# Tuning a nanobody against the ribonuclease VapC

The target, ribonuclease VapC from the Bacteroidota/Chlorobiota group: MILLDTHIWLWWLLGDVNLSEKERKVIDQKASTGELAISWVSVWEAEMLERKGRITLNPGFSEWIRAALATRAATLLIADTDVVIAQRELPDSFHTDPADRLIVATSILSGYPLATHDTRIADSGACNIWKP

The starting nanobody: EVQLLESGGGEVQPGGSLRLSCAASGFTFSKSMMSWYRQAPGKQREWVSTIISTGITGYAESVKGRFTISRDNAKNTLYLQMSSLRAEDTAVYYCARLGFSGSGDDPSDLNVWGQGTLVTVKP

Structure prediction before any mutation:
């Protein structure tokens, strides 16, 4: 199992060049064996980013998210109370983005290594980082 | 320039079959998430089916078991095989590339739909 952060998930689904061919090949294989996860927080983050004009989705979010989740290519993990409590244990130096904190906490609680290009997360030592 | 061209619509009797095609150009089709949508007269557009780059598929409950989405990456073509057609399947069917762009990117290539192809199932 690997946990995708929001951008890795979007790049993977949508064929974006920011995801390397090496990463894509491994993520594709993990999808075919049911070994991908995303957090529900990534669904919320995608909505917020689109609503605030920071990303554009085609079609709009409501139609896009139904299509994106309907394949069940990734297991959707719920950000419950335990995830919210666990993010409080992150180091004081960890950055303040609420979505990143909850996704990292999900990685810690699940034991799933996190796929991310965010070097602040990778350098923090807060969770295990997926290496393709 | 991104382009999507649907074909294969027509009139069919209840219980019949049709195969829709969507020719795609202007983007890396093999890495893209592709969908079929439909819009019946007087109704909102609805999602029908999706296929991702790995070939994993999803279907709306109303078409599950009757429709099959597929792709041919060598021909840059998306397909929808429709079987056991019913009157309620009558709609214009649209091919869509599901897309994402960051802030400051030009979204003009993102918002491309095909022209649609009409499927009519006789009552």
């Amino acid at each position: 199992m690997i946990l995708l952060d929001t951008h890795i998930w979007l790049w993977w689904l949508l064929g974006d060049v920011n995801l390397s061919e090496k990463e894509r090949k491994v993520i594709d294989q993990k999808a075919s064996t049911g070994e991908l996860a995303i957090s529900w927080v990534s669904v919320w983050e995608a909505e917020m980013l689109e609503r605030k004009g920071r990303i554009t989705l085609n079609p709009g979010f409501s139609e896009w998210i139904r299509a994106a989740l309907a394949t069940r290519a990734a297991t959707l993990l719920i950000a419950d109370t335990d995830v919210v409590i666990a993010q409080r244990e992150l180091p004081d130096s960890f950055h303040t983005d609420p979505a990143d904190r909850l996704i990292v906490a999900t990685s810690i609680l699940s034991g799933y290594p996190l796929a991310t290009h965010d070097t602040r997360i990778a350098d923090s030592g807060a969770c295990n980082i997926w290496k393709p | 320039e991104v382009q999507l061209l649907e074909s294969g619509g027509g009139e069919v009797q209840p219980g019949g079959s049709l195969r829709l095609s969507c020719a795609a150009s202007g983007f890396t089709f093999s890495k893209s998430m592709m969908s079929w949508y439909r819009q019946a007269p007087g109704k909102q557009r609805e999602w029908v089916s999706t296929i991702i780059s790995t070939g994993i598929t999803g279907y709306a409950e109303s078409v599950k078991g009757r429709f099959t989405i597929s792709r041919d990456n060598a021909k840059n073509t998306l397909y929808l095989q429709m079987s056991s057609l019913r009157a309620e399947d009558t709609a214009v069917y649209y091919c869509a590339r599901l897309g994402f762009s960051g802030s400051g990117d030009d979204p003009s290539d993102l918002n491309v739909w095909g022209q649609g192809t009409l499927v009519t199932v006789k009552p």

The site combined helical surfaces, around target residues Leu10 to Leu14 and Glu63 to Thr71, with a short strand from Thr56 to Asn58. The nanobody's CDR3 loop ran along that strand, while CDR1, CDR2 and some framework residues covered the helices. Numbering is sequential along each chain and follows no antibody scheme.

All structures and binding outcomes here were computed, and none was measured.

## 1. Positions 99 and 100

The first variant put leucine in place of Gly99 and serine in place of Phe100. Gly99 had shared a backbone hydrogen bond with target Asn58, while Phe100 sat among target Leu10, Trp11, Leu14, Ile55 and Leu57.

Computed binding went down sharply, and no reliable complex was predicted. Leaving a small polar serine in a hydrophobic pocket was a likely cause, though leucine may have contributed.

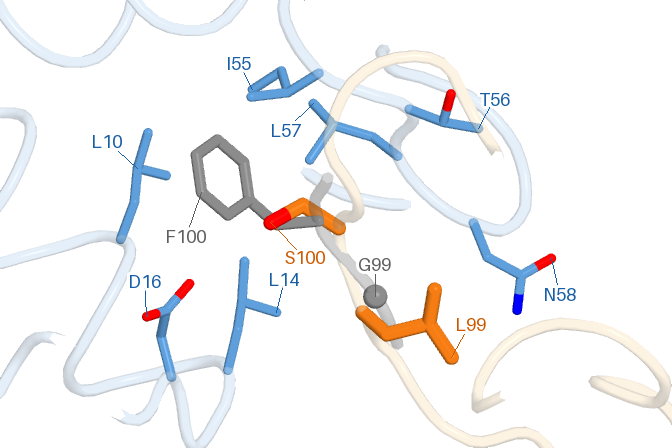
Mutations to Leu99 and Ser100 near target Leu10, Leu14, Ile55 and Asn58, with old side chains gray, new ones orange and target residues blue. Each close-up shows one of several predicted models, with close polar atoms joined by dashes; the text follows the consensus of the predictions, so the two can differ.

## 2. Positions 56, 99 and 100

Next came leucine in place of Ile56, isoleucine in place of Gly99 and asparagine in place of Phe100. Ile56 had touched target Ala31, Thr71 and Ala73, while the other two held the strand and pocket.

This was computed to be strongly unfavorable, again without a trustworthy binding geometry. A polar residue at 100 was the common suspect, although neither variant isolated it.

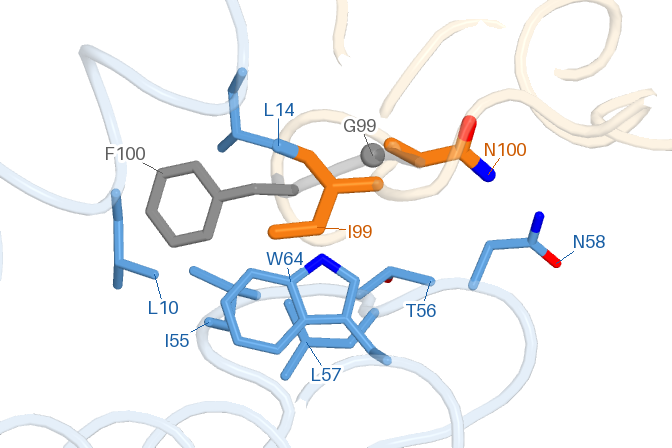
Mutations to Ile99 and Asn100 near target Leu10, Leu14, Leu57 and Asn58.

## 3. Position 99

Threonine in place of Gly99 added a side chain where the backbone bonded to target Asn58.

Computed binding was essentially unchanged, and the starting design was retained. The backbone bond survived, suggesting that this position did not need glycine's unusual flexibility.

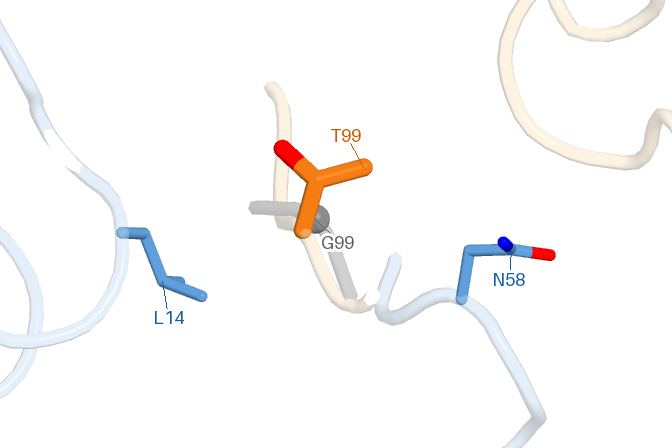
Threonine in place of Gly99, beside target Leu14 and Asn58.

## 4. Positions 33, 99 and 111

This variant had glycine in place of Met33, alanine in place of Gly99 and valine in place of Asn111. Met33 had rested against target Leu13, Leu14, Ala67 and Ala68. Gly99 bonded to target Asn58, which Asn111 only grazed.

Computed binding went down. Ala99 kept the backbone bond and Val111 stayed peripheral, but Gly33 scarcely reached target Leu13. Losing methionine's hydrophobic bridge between two helices seemed the likeliest cost.

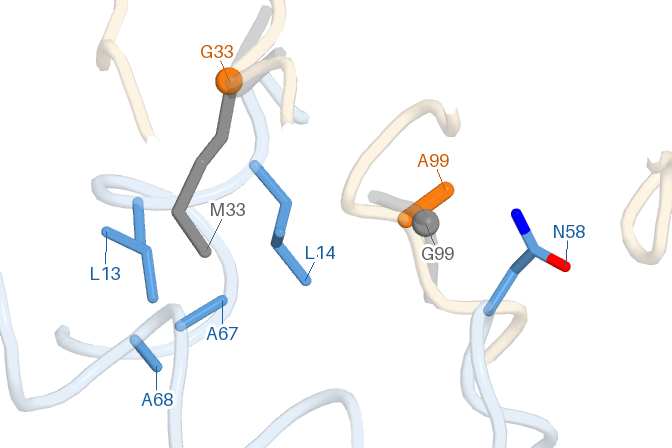
Mutations to Gly33 and Ala99 near target Leu13, Leu14, Asn58 and Ala67.

## 5. Positions 31 and 98

Tyrosine in place of Lys31 came with phenylalanine in place of Leu98. Lys31 had made a salt bridge to target Glu21 and a backbone bond to Gly15, close to the positive Arg24. Leu98 touched target Pro59 and Trp64.

The pair was computed to be unfavorable. Tyr31 lay against target Gly15 and Arg24 without either polar interaction, and Phe98 added target Asn58. Among other shifts, binder Arg45 lost its salt bridge to target Glu63. The added contacts apparently did not repay these losses.

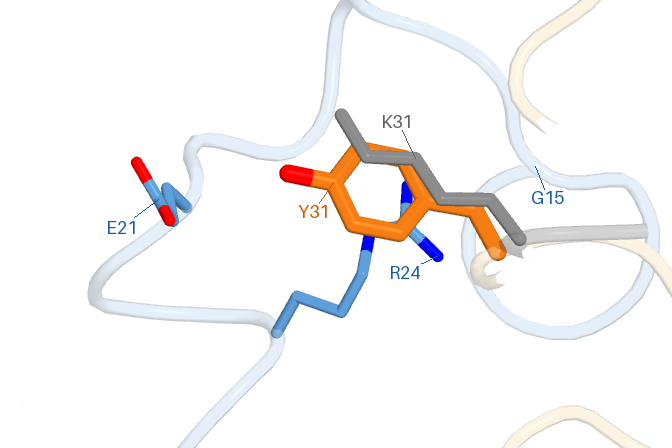
Tyrosine in place of Lys31, beside target Gly15, Glu21 and Arg24.

## 6. Position 50

The only mutation here was leucine in place of Thr50, which had leaned on target Thr71.

Computed binding went far down, with no dependable placement of the nanobody. Space against this helix was probably tight, and leucine, which is longer than threonine and branches farther from the backbone, may not have fitted.

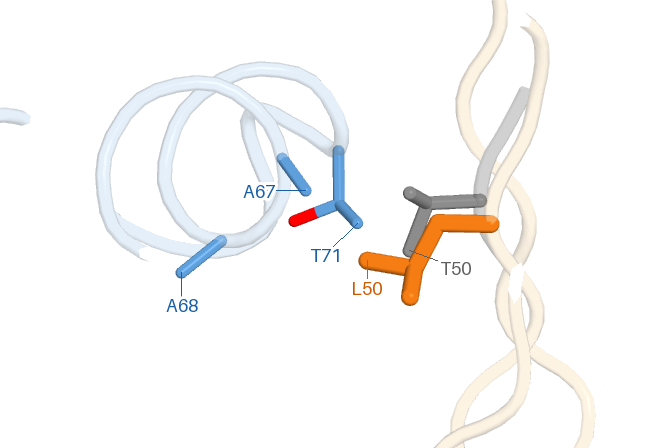
Leucine in place of Thr50, facing target Ala67, Ala68 and Thr71.

## 7. Positions 56, 99 and 111

This variant combined asparagine in place of Ile56, glutamate in place of Gly99 and aspartate in place of Asn111. Ile56 had covered target Ala31, Thr71 and Ala73, and the other two lay by target Asn58.

The result was computed to be highly unfavorable. Asn56 lost target Ala31, Glu99 kept the backbone bond, and Asp111 remained marginal. Binder Trp113 also left target Pro59. Weaker hydrophobic packing and the cost of partly shielding new charges from water could both have mattered.

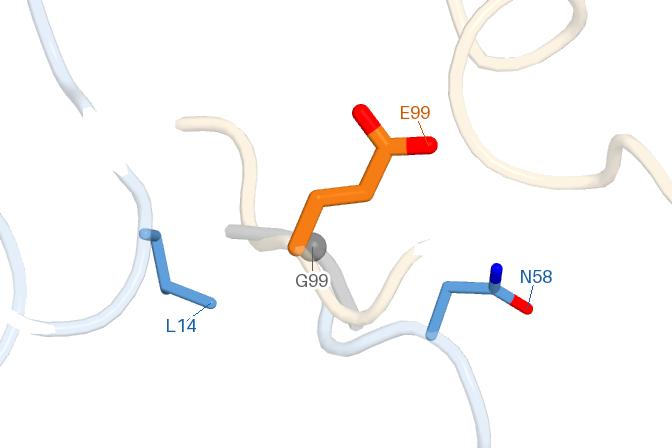
Glutamate in place of Gly99, beside target Leu14 and Asn58.

## 8. Position 102

Still on the starting design, tyrosine went in place of Gly102, which had only brushed target Arg54 and Ile55.

Computed binding went up, making this the best design so far. Tyr102 hydrogen-bonded to target His7 and Trp11 and packed against His7 and Ile55, while binder Phe100 gained target Asp16. Tyrosine probably suited the spot because its ring covered unused surface and its hydroxyl could reach the ring nitrogens of histidine and tryptophan.

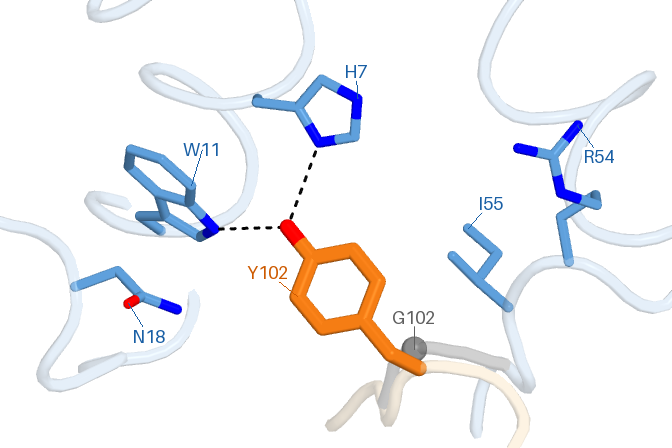
Tyrosine in place of Gly102, near target His7, Trp11, Arg54 and Ile55.

## 9. Positions 31, 56 and 101

With Tyr102 carried forward, this variant put asparagine in place of Lys31, valine in place of Ile56 and glycine in place of Ser101. Lys31 had paired with target Glu21, Ile56 had touched target Ala31, Thr71 and Ala73, and Ser101 had a backbone bond to target Thr56.

Computed binding went down. Asn31 touched target Arg24 but traded the salt bridge for a hydrogen bond, and Val56 kept only target Thr71. Gly101 preserved the backbone bond. The lost charge pair and reduced packing were both plausible causes.

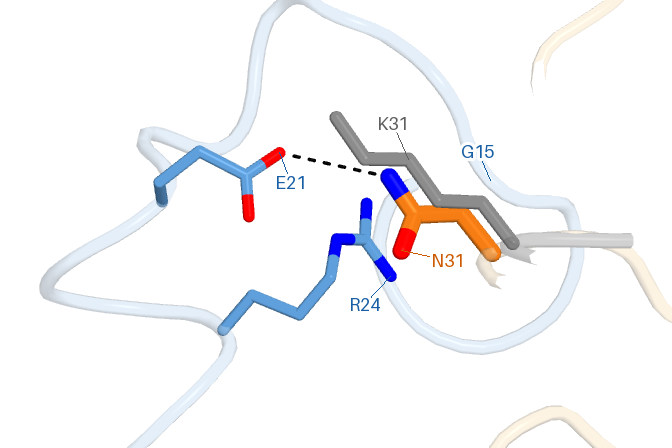
Asparagine in place of Lys31, beside target Gly15, Glu21 and Arg24.

## 10. Positions 33 and 102

Leucine in place of Met33 was paired with methionine in place of Tyr102. Met33 had spanned two target helices, and Tyr102 had bonded to target His7 and Trp11.

These mutations were computed to be unfavorable. Leu33 held target Leu13 and Leu14 but missed Ala67 and Ala68, while Met102 retained only target Ile55. Hydrophobicity alone seemed insufficient, since leucine lacked the reach and methionine lacked the hydroxyl.

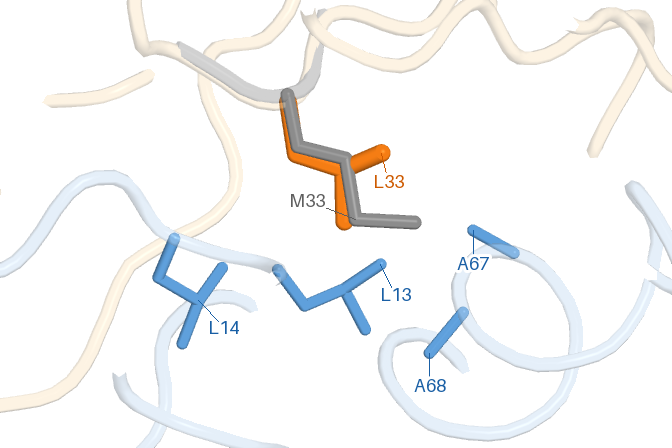
Leucine in place of Met33, among target Leu13, Leu14, Ala67 and Ala68.

## 11. Positions 56, 58 and 112

Here the binder had threonine in place of Ile56, asparagine in place of Gly58 and glutamine in place of Val112. Ile56 had covered target Ala31, Thr71 and Ala73, Gly58 had skimmed target Ala70 and Thr71, and Val112 had touched target Asn58.

Computed binding went down steeply. The new asparagine packed against target Ala70 and bonded to its backbone, but binder Thr56 kept only target Thr71 and Gln112 made little contact. One hydrogen bond apparently could not offset the lost nonpolar packing.

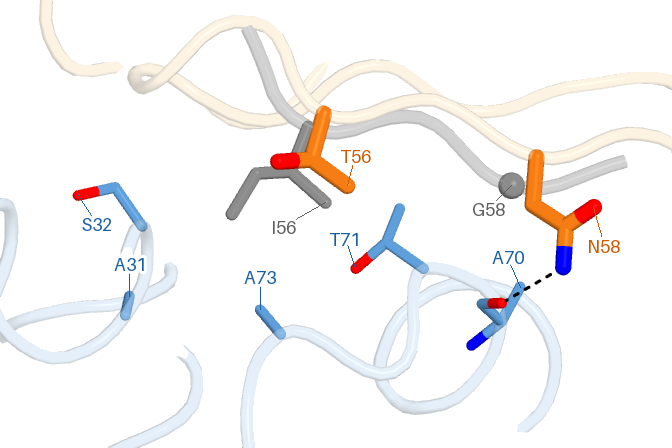
Binder mutations to Thr56 and Asn58 near target Ala31, Ala70, Thr71 and Ala73.

## 12. Positions 98 and 103

This variant put tyrosine in place of Leu98 and proline in place of Ser103. Leu98 had contacted target Pro59 and Trp64, while Ser103 touched target Arg54 and shared a backbone bond with it.

The pair was computed to be favorable, and both mutations joined the best design so far. Tyr98 added target Leu14, and Pro103 stayed against target Arg54 without the backbone bond. Binder Met33 and Ile52 found new contacts, although two polar links to target Glu63 disappeared. Fuller packing by the ring or a loop stiffened by proline could have explained the gain.

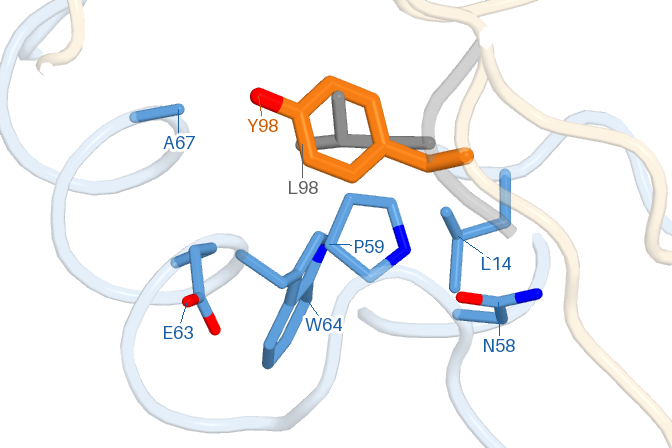
Tyrosine in place of Leu98, near target Leu14, Pro59 and Trp64.

## 13. Positions 50, 54 and 99

Next were valine in place of Thr50, methionine in place of Thr54 and threonine in place of Gly99. Thr50 had touched target Ala67 and Thr71, Thr54 had met target Asp28, and Gly99 had bonded to target Asn58.

Computed binding went up, and all three were carried forward. Val50 kept only target Ala67, Met54 reached target Ser32 as well as Asp28, and Thr99 added a second hydrogen bond to target Asn58. Since Thr99 alone had been neutral, the gain probably came from the other mutations or depended on its new surroundings.

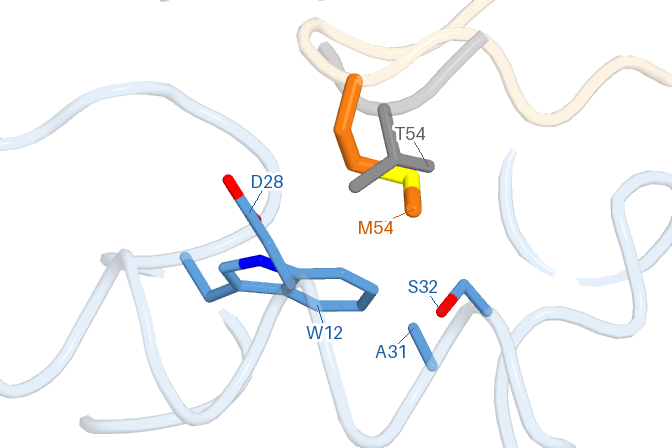
Methionine in place of Thr54, near target Trp12, Asp28, Ala31 and Ser32.

## 14. Positions 50 and 99

Isoleucine in place of Val50 came with glutamine in place of Thr99. Val50 had rested on target Ala67, and Thr99 had bonded twice to target Asn58.

This was computed to be unfavorable. Ile50 added target Thr71, but binder Met33 and Tyr98 both lost target Ala67, and Gln99 kept only the backbone bond. Crowding at 50, the missing hydrogen bond, or both may have been responsible.

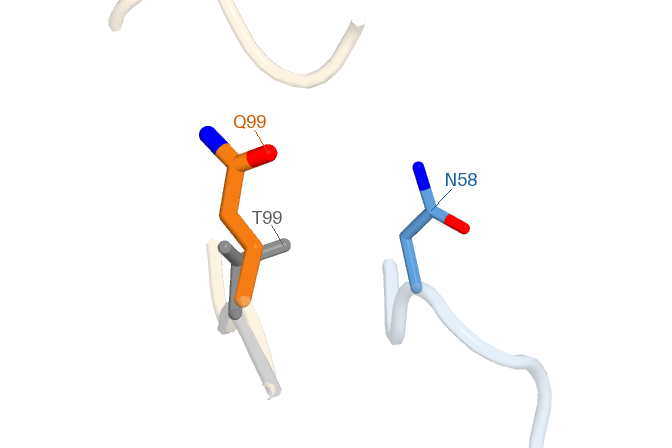
Glutamine in place of Thr99, beside target Asn58.

## 15. Positions 50, 98 and 101

This variant had tryptophan in place of Val50, leucine in place of Tyr98 and threonine in place of Ser101. Val50 had touched target Ala67, Tyr98 had covered target Pro59, Trp64 and Ala67, and Ser101 had paired with target Thr56.

Computed binding went down severely, and no credible complex emerged. Leu98 had been tolerated earlier, so bulky tryptophan at the apparently cramped position 50 was the leading suspect.

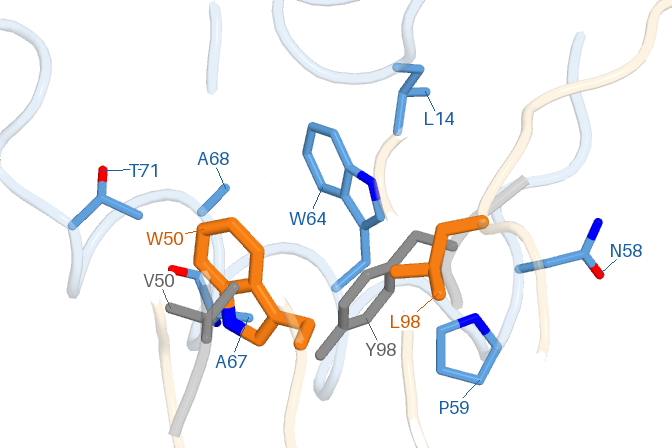
Mutations to Trp50 and Leu98 near target Pro59, Trp64, Ala67 and Thr71.

## 16. Position 100

Leucine went in place of Phe100, whose ring had contacted target Leu10, Trp11, Leu14, Asp16, Ile55 and Leu57.

Computed binding held roughly level, and phenylalanine stayed. Leu100 kept all those partners except Trp11, while binder Tyr102 stopped packing against target His7. The pocket seemed to need hydrophobic bulk more than an aromatic ring.

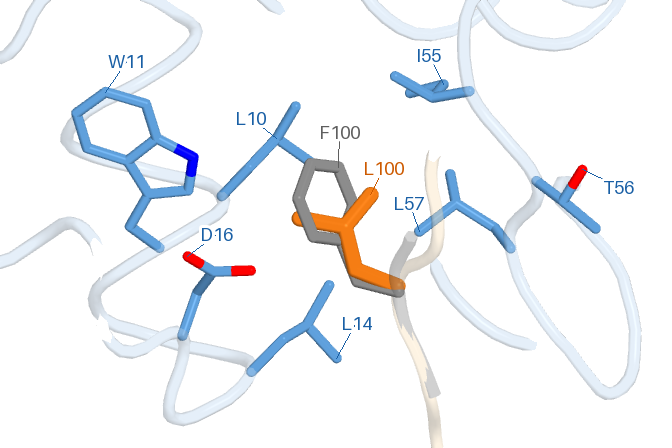
Leucine in place of Phe100, among target Leu10, Trp11, Leu14, Ile55 and Leu57.

## 17. Positions 57 and 58

The binder received histidine in place of Thr57 and threonine in place of Gly58. Both old residues had only glanced off target Ala70 and Thr71.

The effect was computed to be about neutral, and neither mutation was kept. His57 made no consistent contact. Thr58 settled against target Ala70 and Thr71, but binder Trp47 lost target Ala67 and Ala70, and Tyr98 also lost Ala67. The gains and losses may simply have cancelled.

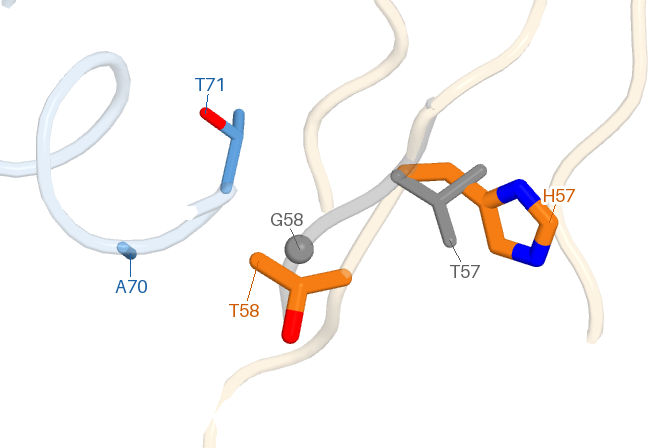
Binder mutations to His57 and Thr58 beside target Ala70 and Thr71.

## 18. Positions 33 and 101

Phenylalanine in place of Met33 was combined with leucine in place of Ser101. Met33 had touched target Leu13, Leu14, Trp64, Ala67 and Ala68, and Ser101 had bonded to the backbone of target Thr56.

Computed binding went down. Both new residues preserved those interactions, and the only loss was between binder Ile52 and target Leu13. The contacts did not clearly explain the decline.

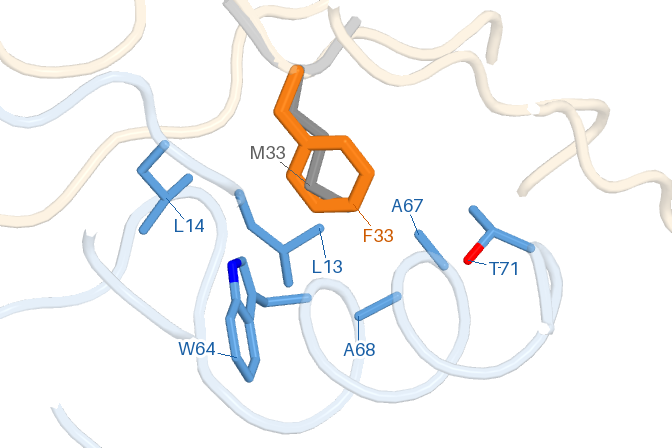
Phenylalanine in place of Met33, among target Leu13, Leu14, Trp64, Ala67 and Ala68.

## The resulting design and what the predictions favor

Variant 13 was the best overall, with a confidently modelled interface and computed binding far above the start. It carried six mutations, to Val50, Met54, Tyr98, Thr99, Tyr102 and Pro103.

Its sequence: EVQLLESGGGEVQPGGSLRLSCAASGFTFSKSMMSWYRQAPGKQREWVSVIISMGITGYAESVKGRFTISRDNAKNTLYLQMSSLRAEDTAVYYCARYTFSYPGDDPSDLNVWGQGTLVTVKP

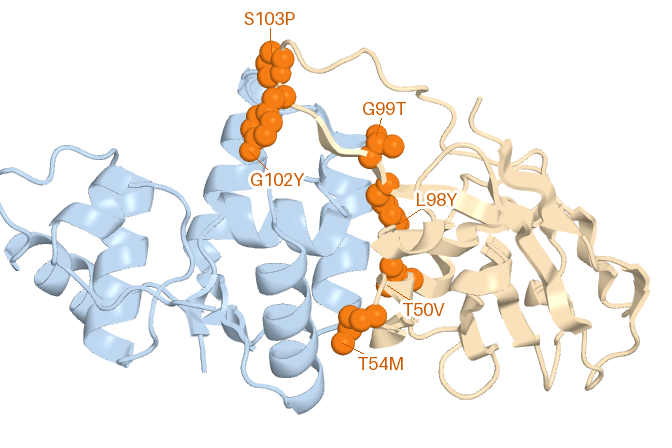
The final complex, with the target pale blue, the nanobody pale orange and side chains that differ from the start as orange spheres.

The predictions favored a CDR3 that pairs its backbone at 99 and 101 with the target strand and fills the neighboring pocket with phenylalanine or leucine at 100. Tyrosine at 102, bonding to target His7 and Trp11, was the only gain traced to a single mutation. Val50, Met54, Tyr98, Thr99 and Pro103 were favored as parts of combinations.

Across the helices, the preferred binder kept a positive lysine at 31 for target Glu21, a long, flexible methionine at 33, a compact valine or threonine at 50 and a hydrophobic isoleucine at 56. The predictions argued against bulk at 50 and, on evidence from combined mutations, against polar residues at 100, shorter side chains at 33, smaller or polar ones at 56 and loss of the charge at 31.